# Antibody Fv design against a Flavobacterium TlpA family protein disulfide reductase

Target, a TlpA family protein disulfide reductase from Flavobacterium (possibly one domain of it): MFINFWATWCPPCIAEMPSFQNLYANYQDKIIFLFVTTDSFEKANTFMNKENLTLPVYQSITNPPLEMESSTIPATFLIDKQGNIVLAKIGTANWNSDSFRGKLDQLLKK

Starting Fv: VH: QVQLVQSGAEVKKPGSSVKVSCKASGGTFSNYEVSWVRQAPGQGLEWMGGIIPSFDLVNYAQKFQGRVTITADESSAYMELSSLRSEDTAVYYCATDDLFLLIVAFDYWGQGTLVTVSS VL: DIQMTQSPSTLSASVGDRVTITCRASQNIYSSLAWYQQKPGKAPNLLIYKASSLYTGVPSRFSGSGSGTEFTLTISSLQPDDLATYYCQQSYWYNTFGQGTKVEVK

Folding the sequences together gives this model.
Amino acid sequence: MFINFWATWCPPCIAEMPSFQNLYANYQDKIIFLFVTTDSFEKANTFMNKENLTLPVYQSITNPPLEMESSTIPATFLIDKQGNIVLAKIGTANWNSDSFRGKLDQLLKK
Amino acid sequence: QVQLVQSGAEVKKPGSSVKVSCKASGGTFSNYEVSWVRQAPGQGLEWMGGIIPSFDLVNYAQKFQGRVTITADESSAYMELSSLRSEDTAVYYCATDDLFLLIVAFDYWGQGTLVTVSS
Amino acid sequence: DIQMTQSPSTLSASVGDRVTITCRASQNIYSSLAWYQQKPGKAPNLLIYKASSLYTGVPSRFSGSGSGTEFTLTISSLQPDDLATYYCQQSYWYNTFGQGTKVEVK
Repeated sequence: MFINFWATWCPPCIAEMPSFQNLYANYQDKIIFLFVTTDSFEKANTFMNKENLTLPVYQSITNPPLEMESSTIPATFLIDKQGNIVLAKIGTANWNSDSFRGKLDQLLKK
Repeated sequence: QVQLVQSGAEVKKPGSSVKVSCKASGGTFSNYEVSWVRQAPGQGLEWMGGIIPSFDLVNYAQKFQGRVTITADESSAYMELSSLRSEDTAVYYCATDDLFLLIVAFDYWGQGTLVTVSS
Repeated sequence: DIQMTQSPSTLSASVGDRVTITCRASQNIYSSLAWYQQKPGKAPNLLIYKASSLYTGVPSRFSGSGSGTEFTLTISSLQPDDLATYYCQQSYWYNTFGQGTKVEVK
């Protein structure tokens, strides 16, 4: 399970979206992807349409603590079938790199 | 095997709201996404939105944004549709997708709840 | 929005016939397509997921094929129990159903 926390006002979040779109297209049938916004659902979907991105967005019903709101995104977590966090990344990354996809393929073998 | 049991049929006036429930019999909604899908008489299926109860995450079809609210607890999901019109007359289904089986489709369905909107 | 178009809208066939139903997506959905069967007064039942994977308990006369924008459901030898309405559904970007295909006996 792949979980990404993002917002439309977050330039580092936006910078990594193209790599997420490519990863989603290749792995969406092998991994659950949750793109969780701290914005309103409508604002986030409007952004996706404007940028021609097809990442399915979720809105959290329970907001994170206010002290975490602006300093912790983008934040990305990879969770295995047992519920263990096997990757935690704060900040931008290239999610479609050969190195990352290789690691992801190894984890899917488990 | 999870069985989905929905609340009973309802008759509503235009402009009112309806809240339909969906209960997981013999289990919980842990590890599931619960979606709401409606079907007007003689018409096709229409996805309205979904919730992942274990993470409190929701999404909505654009057509229903602003009118639909989906909530859940461990064993029940709820869909509330507001500002009802006669066009909202339909059977409303809850359906599940197991997040860990990676079927990425609706494998369990509730029996459906008929909502009739009439003056 | 990703739109799904099924054809035909209605199909008449005899028991034993090979039946094919097509579903067309407005954009590339890769293999994120499911097929459902619905009988009157009943909830839909999942037949096929991920374009070609047979759901557990579904008879082997049902098969799915395709990827990208073009998909086909095939019933190799139509049985009386297969008389129903069939829906395709994409799950690549949210969820969208086709308008349905009603299969009738003739």

The site spans target strands bearing Met1, Ile3, Leu34, Val36 and Tyr58, helix residues such as Tyr24, Phe41 and Asn45, and nearby loops. The heavy chain (HC) covers the strands, while the light chain (LC) meets the helices and the loops around Gln28 and Thr54. Antibody residues always carry HC or LC, and all others belong to the target. Numbering is sequential along each chain shown, not by an antibody scheme.

All structures and binding outcomes here are computed, and none is measured experimentally. Each mutant is built on the running best and compared with it.

## Aromatic residues of CDR-H3 and CDR-L3

HC Phe100Trp is predicted to improve binding. The phenylalanine rests against Met1 and Lys81, and tryptophan keeps both while reaching Asp80, although HC Leu99 loses touch with Ile32. The broader ring probably covers more of this patch. The substitution is carried forward.

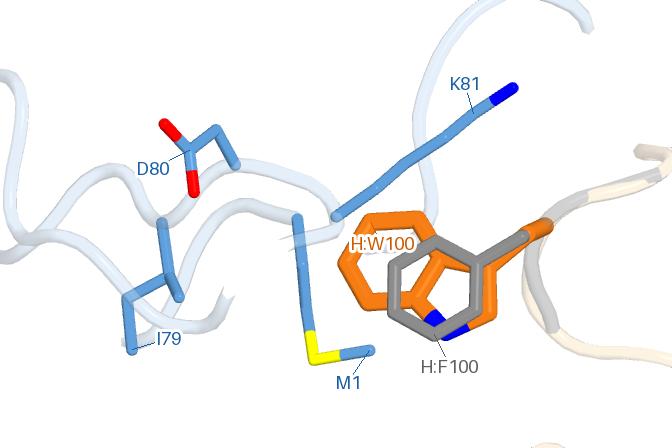
HC Phe100Trp beside target Met1, Ile79, Asp80 and Lys81, with the old side chain gray, the new one orange and target residues blue. Each close-up shows one of several predicted models, with close polar atoms joined by dashes; a bond that most other predictions lack is treated as absent in the text.

LC Trp93Tyr is expected to enhance affinity and joins the running best. Tryptophan lies against Thr54 and Leu55 and hydrogen bonds to the Leu55 backbone. Tyrosine gives up that bond but extends the packing to Pro56, suggesting that a smaller ring fits this loop more comfortably.

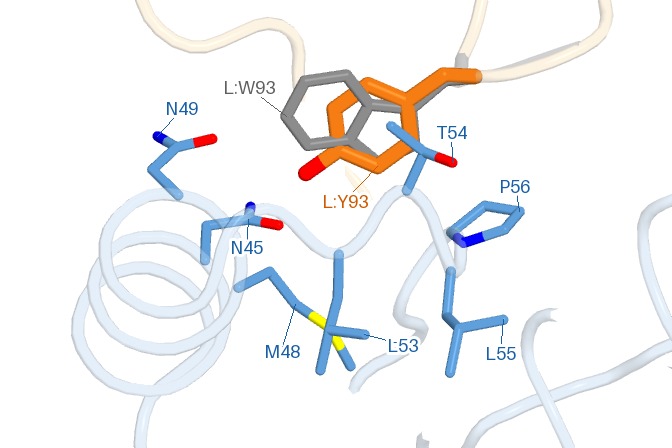
LC Trp93Tyr with the target's Thr54–Pro56 loop and nearby Asn45.

## CDR-H2 and the surface around Tyr58

HC Val58Thr is computed to be unfavorable and is dropped. Both residues pair with Gln59 through the backbone and touch Ile61, and LC Tyr93 even gains a hydrogen bond to Asn45. These contacts do not explain the loss, though a hydroxyl may suit the nonpolar Ile61 less than a methyl does.

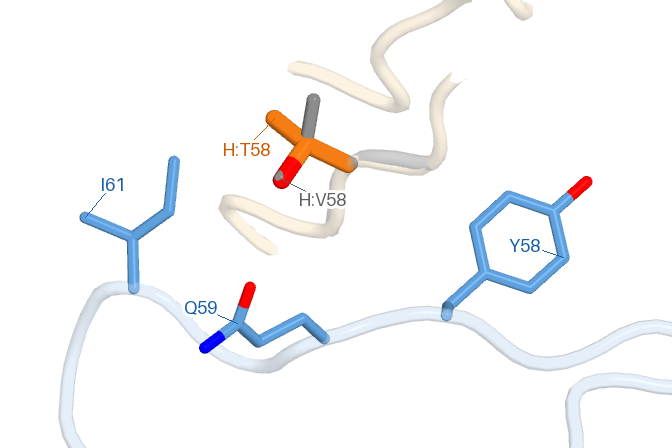
HC Val58Thr next to target Tyr58, Gln59 and Ile61.

For HC Glu33Ser with LC Tyr93Arg/Tyr94Ala, the model predicts greatly impaired binding, so the running best stands. HC Glu33 hydrogen bonds to Tyr58, whereas serine makes no lasting contact. LC Ala94 forfeits the tyrosine's packing on Phe41, Asn45 and Pro56 and its bonds to Asn45 and the Val57 backbone. LC Arg93 bonds to Asn49 and the Leu53 backbone but leaves Leu55 and Pro56. The stripped contacts plausibly outweigh the new ones, but no single substitution can be blamed.

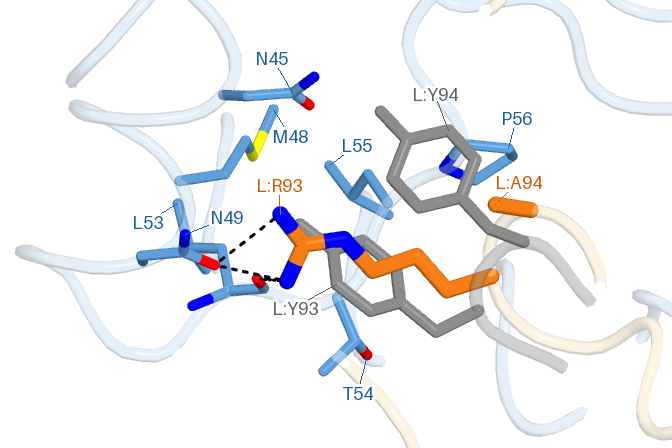
LC Tyr93Arg/Tyr94Ala facing target Asn45, Asn49 and Leu53–Pro56.

Reduced affinity is expected for HC Val58Leu/Trp100Ser with LC Tyr93Phe, which is set aside. HC Leu58 and LC Phe93 reproduce their predecessors' contacts. HC Ser100 lets go of Met1, Asp80 and Lys81, while HC Phe55 loses Ile3 and HC Leu99 loses Met1. The missing indole is the likeliest cause, though this mutant does not isolate it.

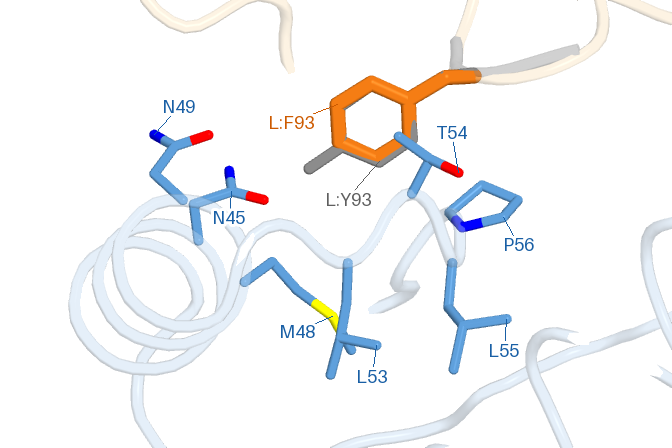
LC Tyr93Phe alongside target Thr54, Leu55 and Pro56.

## Loop and strand contacts across the site

LC Tyr93His leaves predicted binding about the same and is not kept. Histidine retains Thr54 and bonds to its backbone, but releases Leu55 and Pro56. LC Tyr92 also picks up Thr54, while LC Tyr94 loses Pro56 and its bond to Val57. Gains and losses appear to cancel.

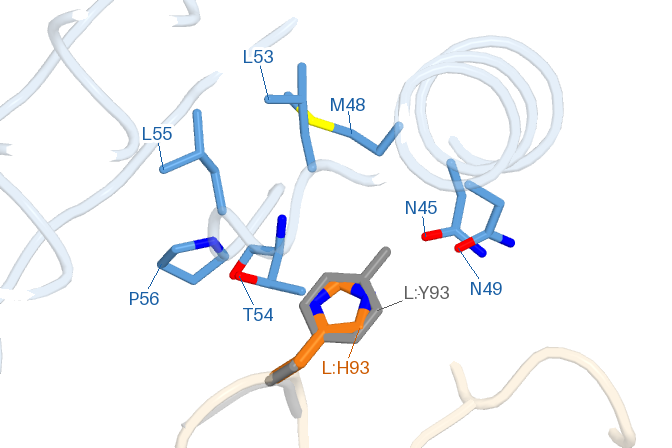
LC Tyr93His at the target loop containing Thr54, Leu55 and Pro56.

HC Leu99Glu is computed to be highly unfavorable and is discarded. Leucine packs against Met1, but with glutamate the model cannot place the antibody reliably, so no new contacts can be described. A carboxylate is presumably costly to bury beside the nonpolar Met1 and Ile32.

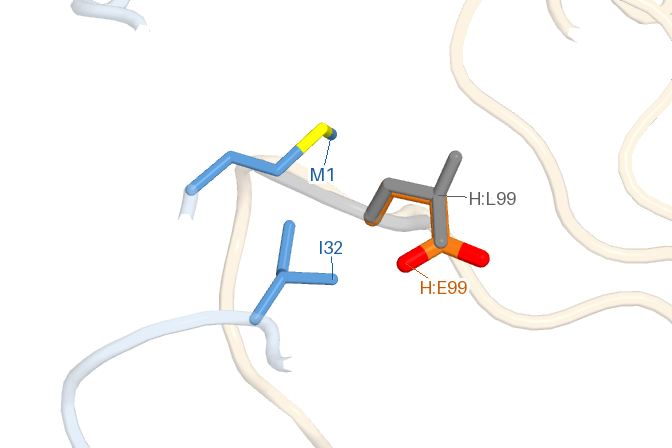
HC Leu99Glu with target Met1 and Ile32.

With HC Asp56Gly, binding is predicted to improve, and this mutant becomes the running best. Glycine preserves the backbone hydrogen bond with Ile61 but sheds the aspartate's bond and packing with Thr62, while HC Val58 gains contact with Gln59. Glycine's backbone freedom may let CDR-H2 settle more snugly along the target strand.

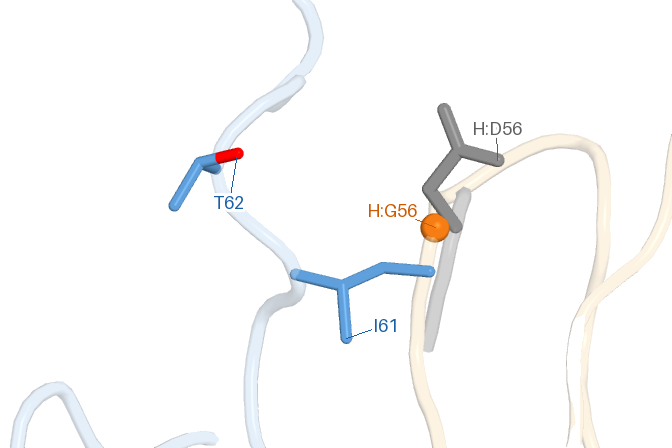
HC Asp56Gly near target Ile61 and Thr62.

HC Leu57Ile is expected to reduce affinity sharply, so leucine stays. It nestles among Leu34, Val36, Tyr58 and Ser60. In the mutant the antibody is modelled elsewhere, with isoleucine on the target's Trp95 and Phe100 and HC Val58 parted from Gln59 and Ile61. Branching next to the backbone may prevent a fit in the original pocket, despite the similar hydrophobicity.

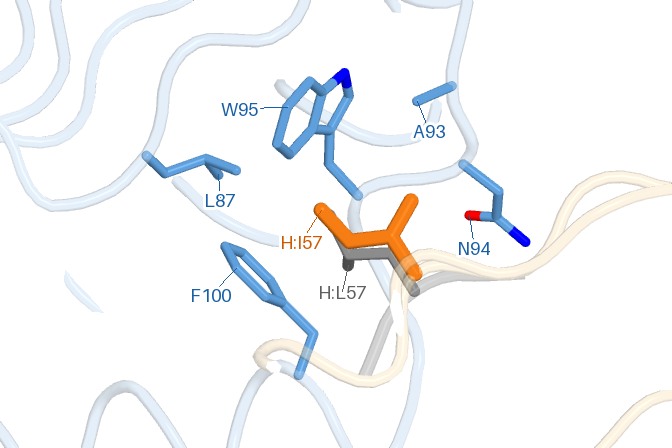
HC Leu57Ile near target Leu87, Trp95 and Phe100, with the old binder laid onto the new pose.

## The Ile32 and Gln28–Asp29 region and its neighbors

HC Asp97Tyr is computed to be roughly neutral and is not adopted. Aspartate has no persistent target contact, and tyrosine only grazes Tyr58, probably too lightly to matter.

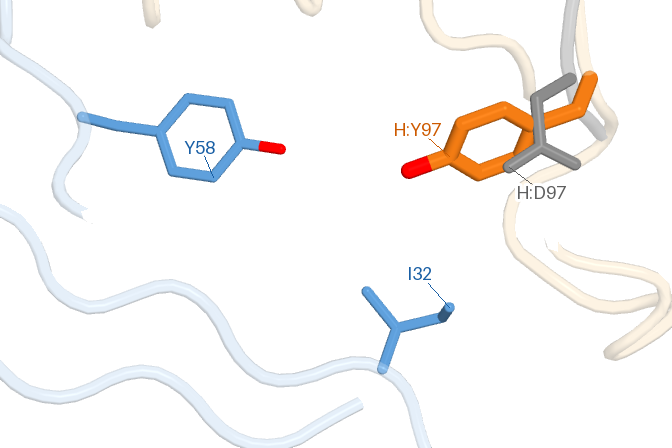
HC Asp97Tyr with target Ile32 and Tyr58.

Predicted affinity also changes little with LC Ser31Asn, leaving the running best as it is. Serine makes no stable contact, whereas asparagine hydrogen bonds to Gln28 and Asp29 and packs against the latter. Such exposed bonds may do little more than replace bonds to water.

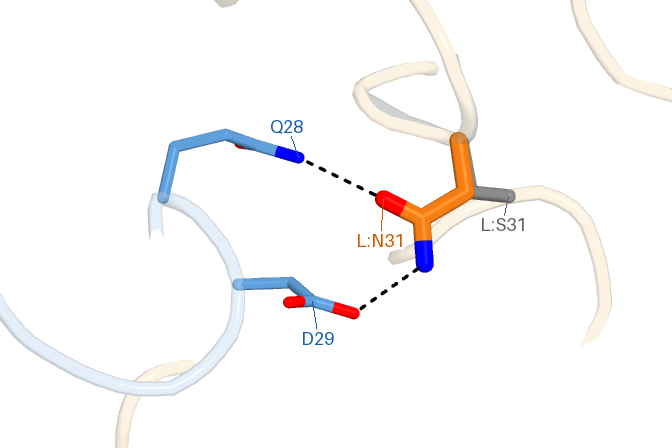
LC Ser31Asn opposite target Gln28 and Asp29.

HC Trp100Val is predicted to impair binding, and tryptophan is retained. Valine holds none of the contacts with Met1, Asp80 and Lys81, and HC Leu99 shifts from Met1 to Ile32. Taken with phenylalanine and serine, this suggests that the position needs reach and a broad ring surface.

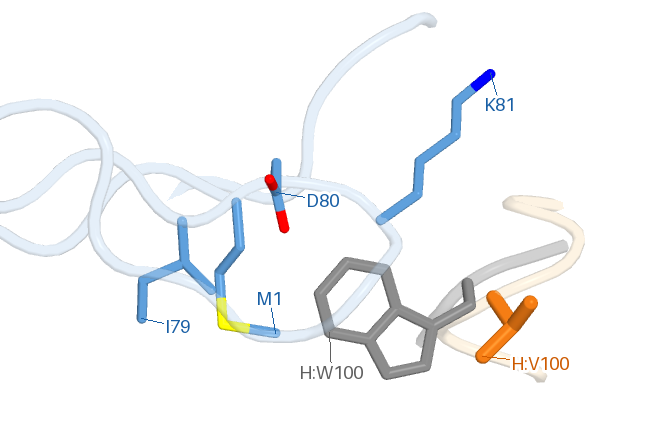
HC Trp100Val by target Met1, Ile79, Asp80 and Lys81.

HC Glu33Leu/Asp97Tyr with LC Ser31Asn is computed to be favorable, and all three substitutions enter the running best. HC Leu33 trades the glutamate's hydrogen bond to Tyr58 for a glancing touch, HC Tyr97 brushes Ile32, and LC Asn31 again bonds to Gln28 and Asp29. LC Tyr92 gains Thr54, while LC Tyr94 loses Phe41 and HC Gln65 loses Glu42. Removing acidic groups near a nonpolar surface may help. Two of the substitutions are neutral alone, but HC Glu33Leu is untested alone, so its effect cannot be separated from that of the combination.

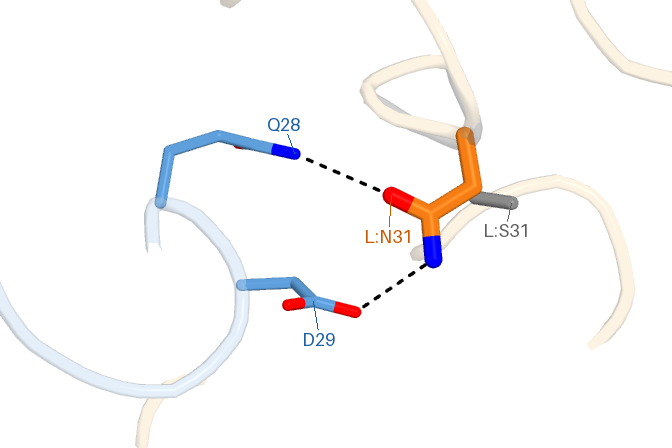
LC Ser31Asn, as part of the triple mutant, with target Gln28 and Asp29.

A large drop in affinity is expected for HC Ile52Phe with LC Tyr93Leu/Tyr94Leu, which is not carried forward. HC Phe52 adds Ile32 to the existing contacts with Leu34 and Tyr58, and LC Leu93 keeps Thr54, Leu55 and Pro56. LC Leu94 merely skims Pro56, without the tyrosine's bonds to Asn45 and the Val57 backbone. That loss is a plausible cause, but the other substitutions may contribute.

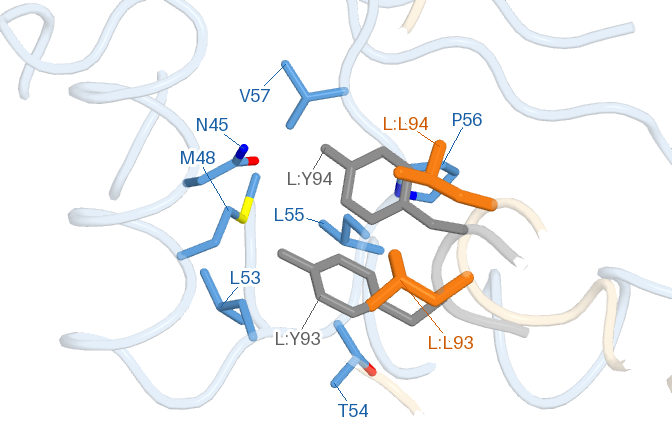
LC Tyr93Leu/Tyr94Leu against target Asn45 and Thr54–Val57.

LC Lys50Leu has little effect on predicted binding, so lysine remains. Leucine still touches Asp29 but cannot make the lysine's hydrogen bond to its backbone, and HC Trp100 gains Ile79. Neither the bond nor the positive charge seems essential.

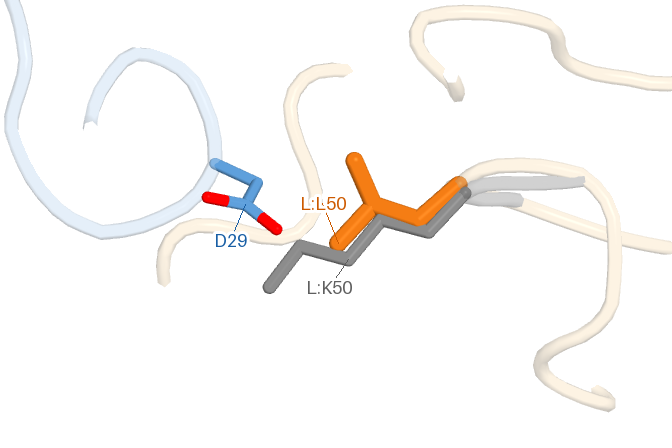
LC Lys50Leu beside target Asp29.

## The resulting interface

The best design carries HC Glu33Leu/Asp56Gly/Asp97Tyr/Phe100Trp and LC Ser31Asn/Trp93Tyr. It is predicted to bind far better than the starting Fv, with a confidently modelled interface.

Its sequence: VH: QVQLVQSGAEVKKPGSSVKVSCKASGGTFSNYLVSWVRQAPGQGLEWMGGIIPSFGLVNYAQKFQGRVTITADESSAYMELSSLRSEDTAVYYCATYDLWLLIVAFDYWGQGTLVTVSS VL: DIQMTQSPSTLSASVGDRVTITCRASQNIYNSLAWYQQKPGKAPNLLIYKASSLYTGVPSRFSGSGSGTEFTLTISSLQPDDLATYYCQQSYYYNTFGQGTKVEVK

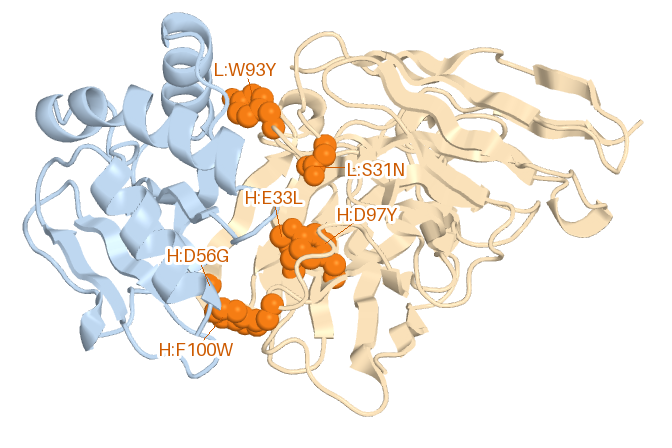
The final complex, with the target pale blue, the binder pale orange and the side chains that differ from the start as orange spheres.

## What the predictions favor

On the heavy chain, the predictions favor HC Leu57 in the pocket of Leu34, Val36 and Tyr58, nonpolar HC Leu99 beside Met1, and a large aromatic, HC Trp100, across Met1, Asp80 and Lys81. HC Gly56 and HC Val58 suit the backbone pairing with Ile61 and Gln59.

On the light chain, a single ring, LC Tyr93 or LC His93, suits the Thr54 loop. LC Tyr94 appears worth preserving for its bonds to Asn45 and Val57, although it is only ever replaced in combinations. HC Leu33, HC Tyr97 and LC Asn31 are favored as a set, and LC position 50 accepts lysine or leucine.

The predictions argue against isoleucine at HC 57, threonine at HC 58, an acid at HC 99 and small side chains at HC 100. They also show no consistent reward for extra hydrogen bonds at the edge of this site.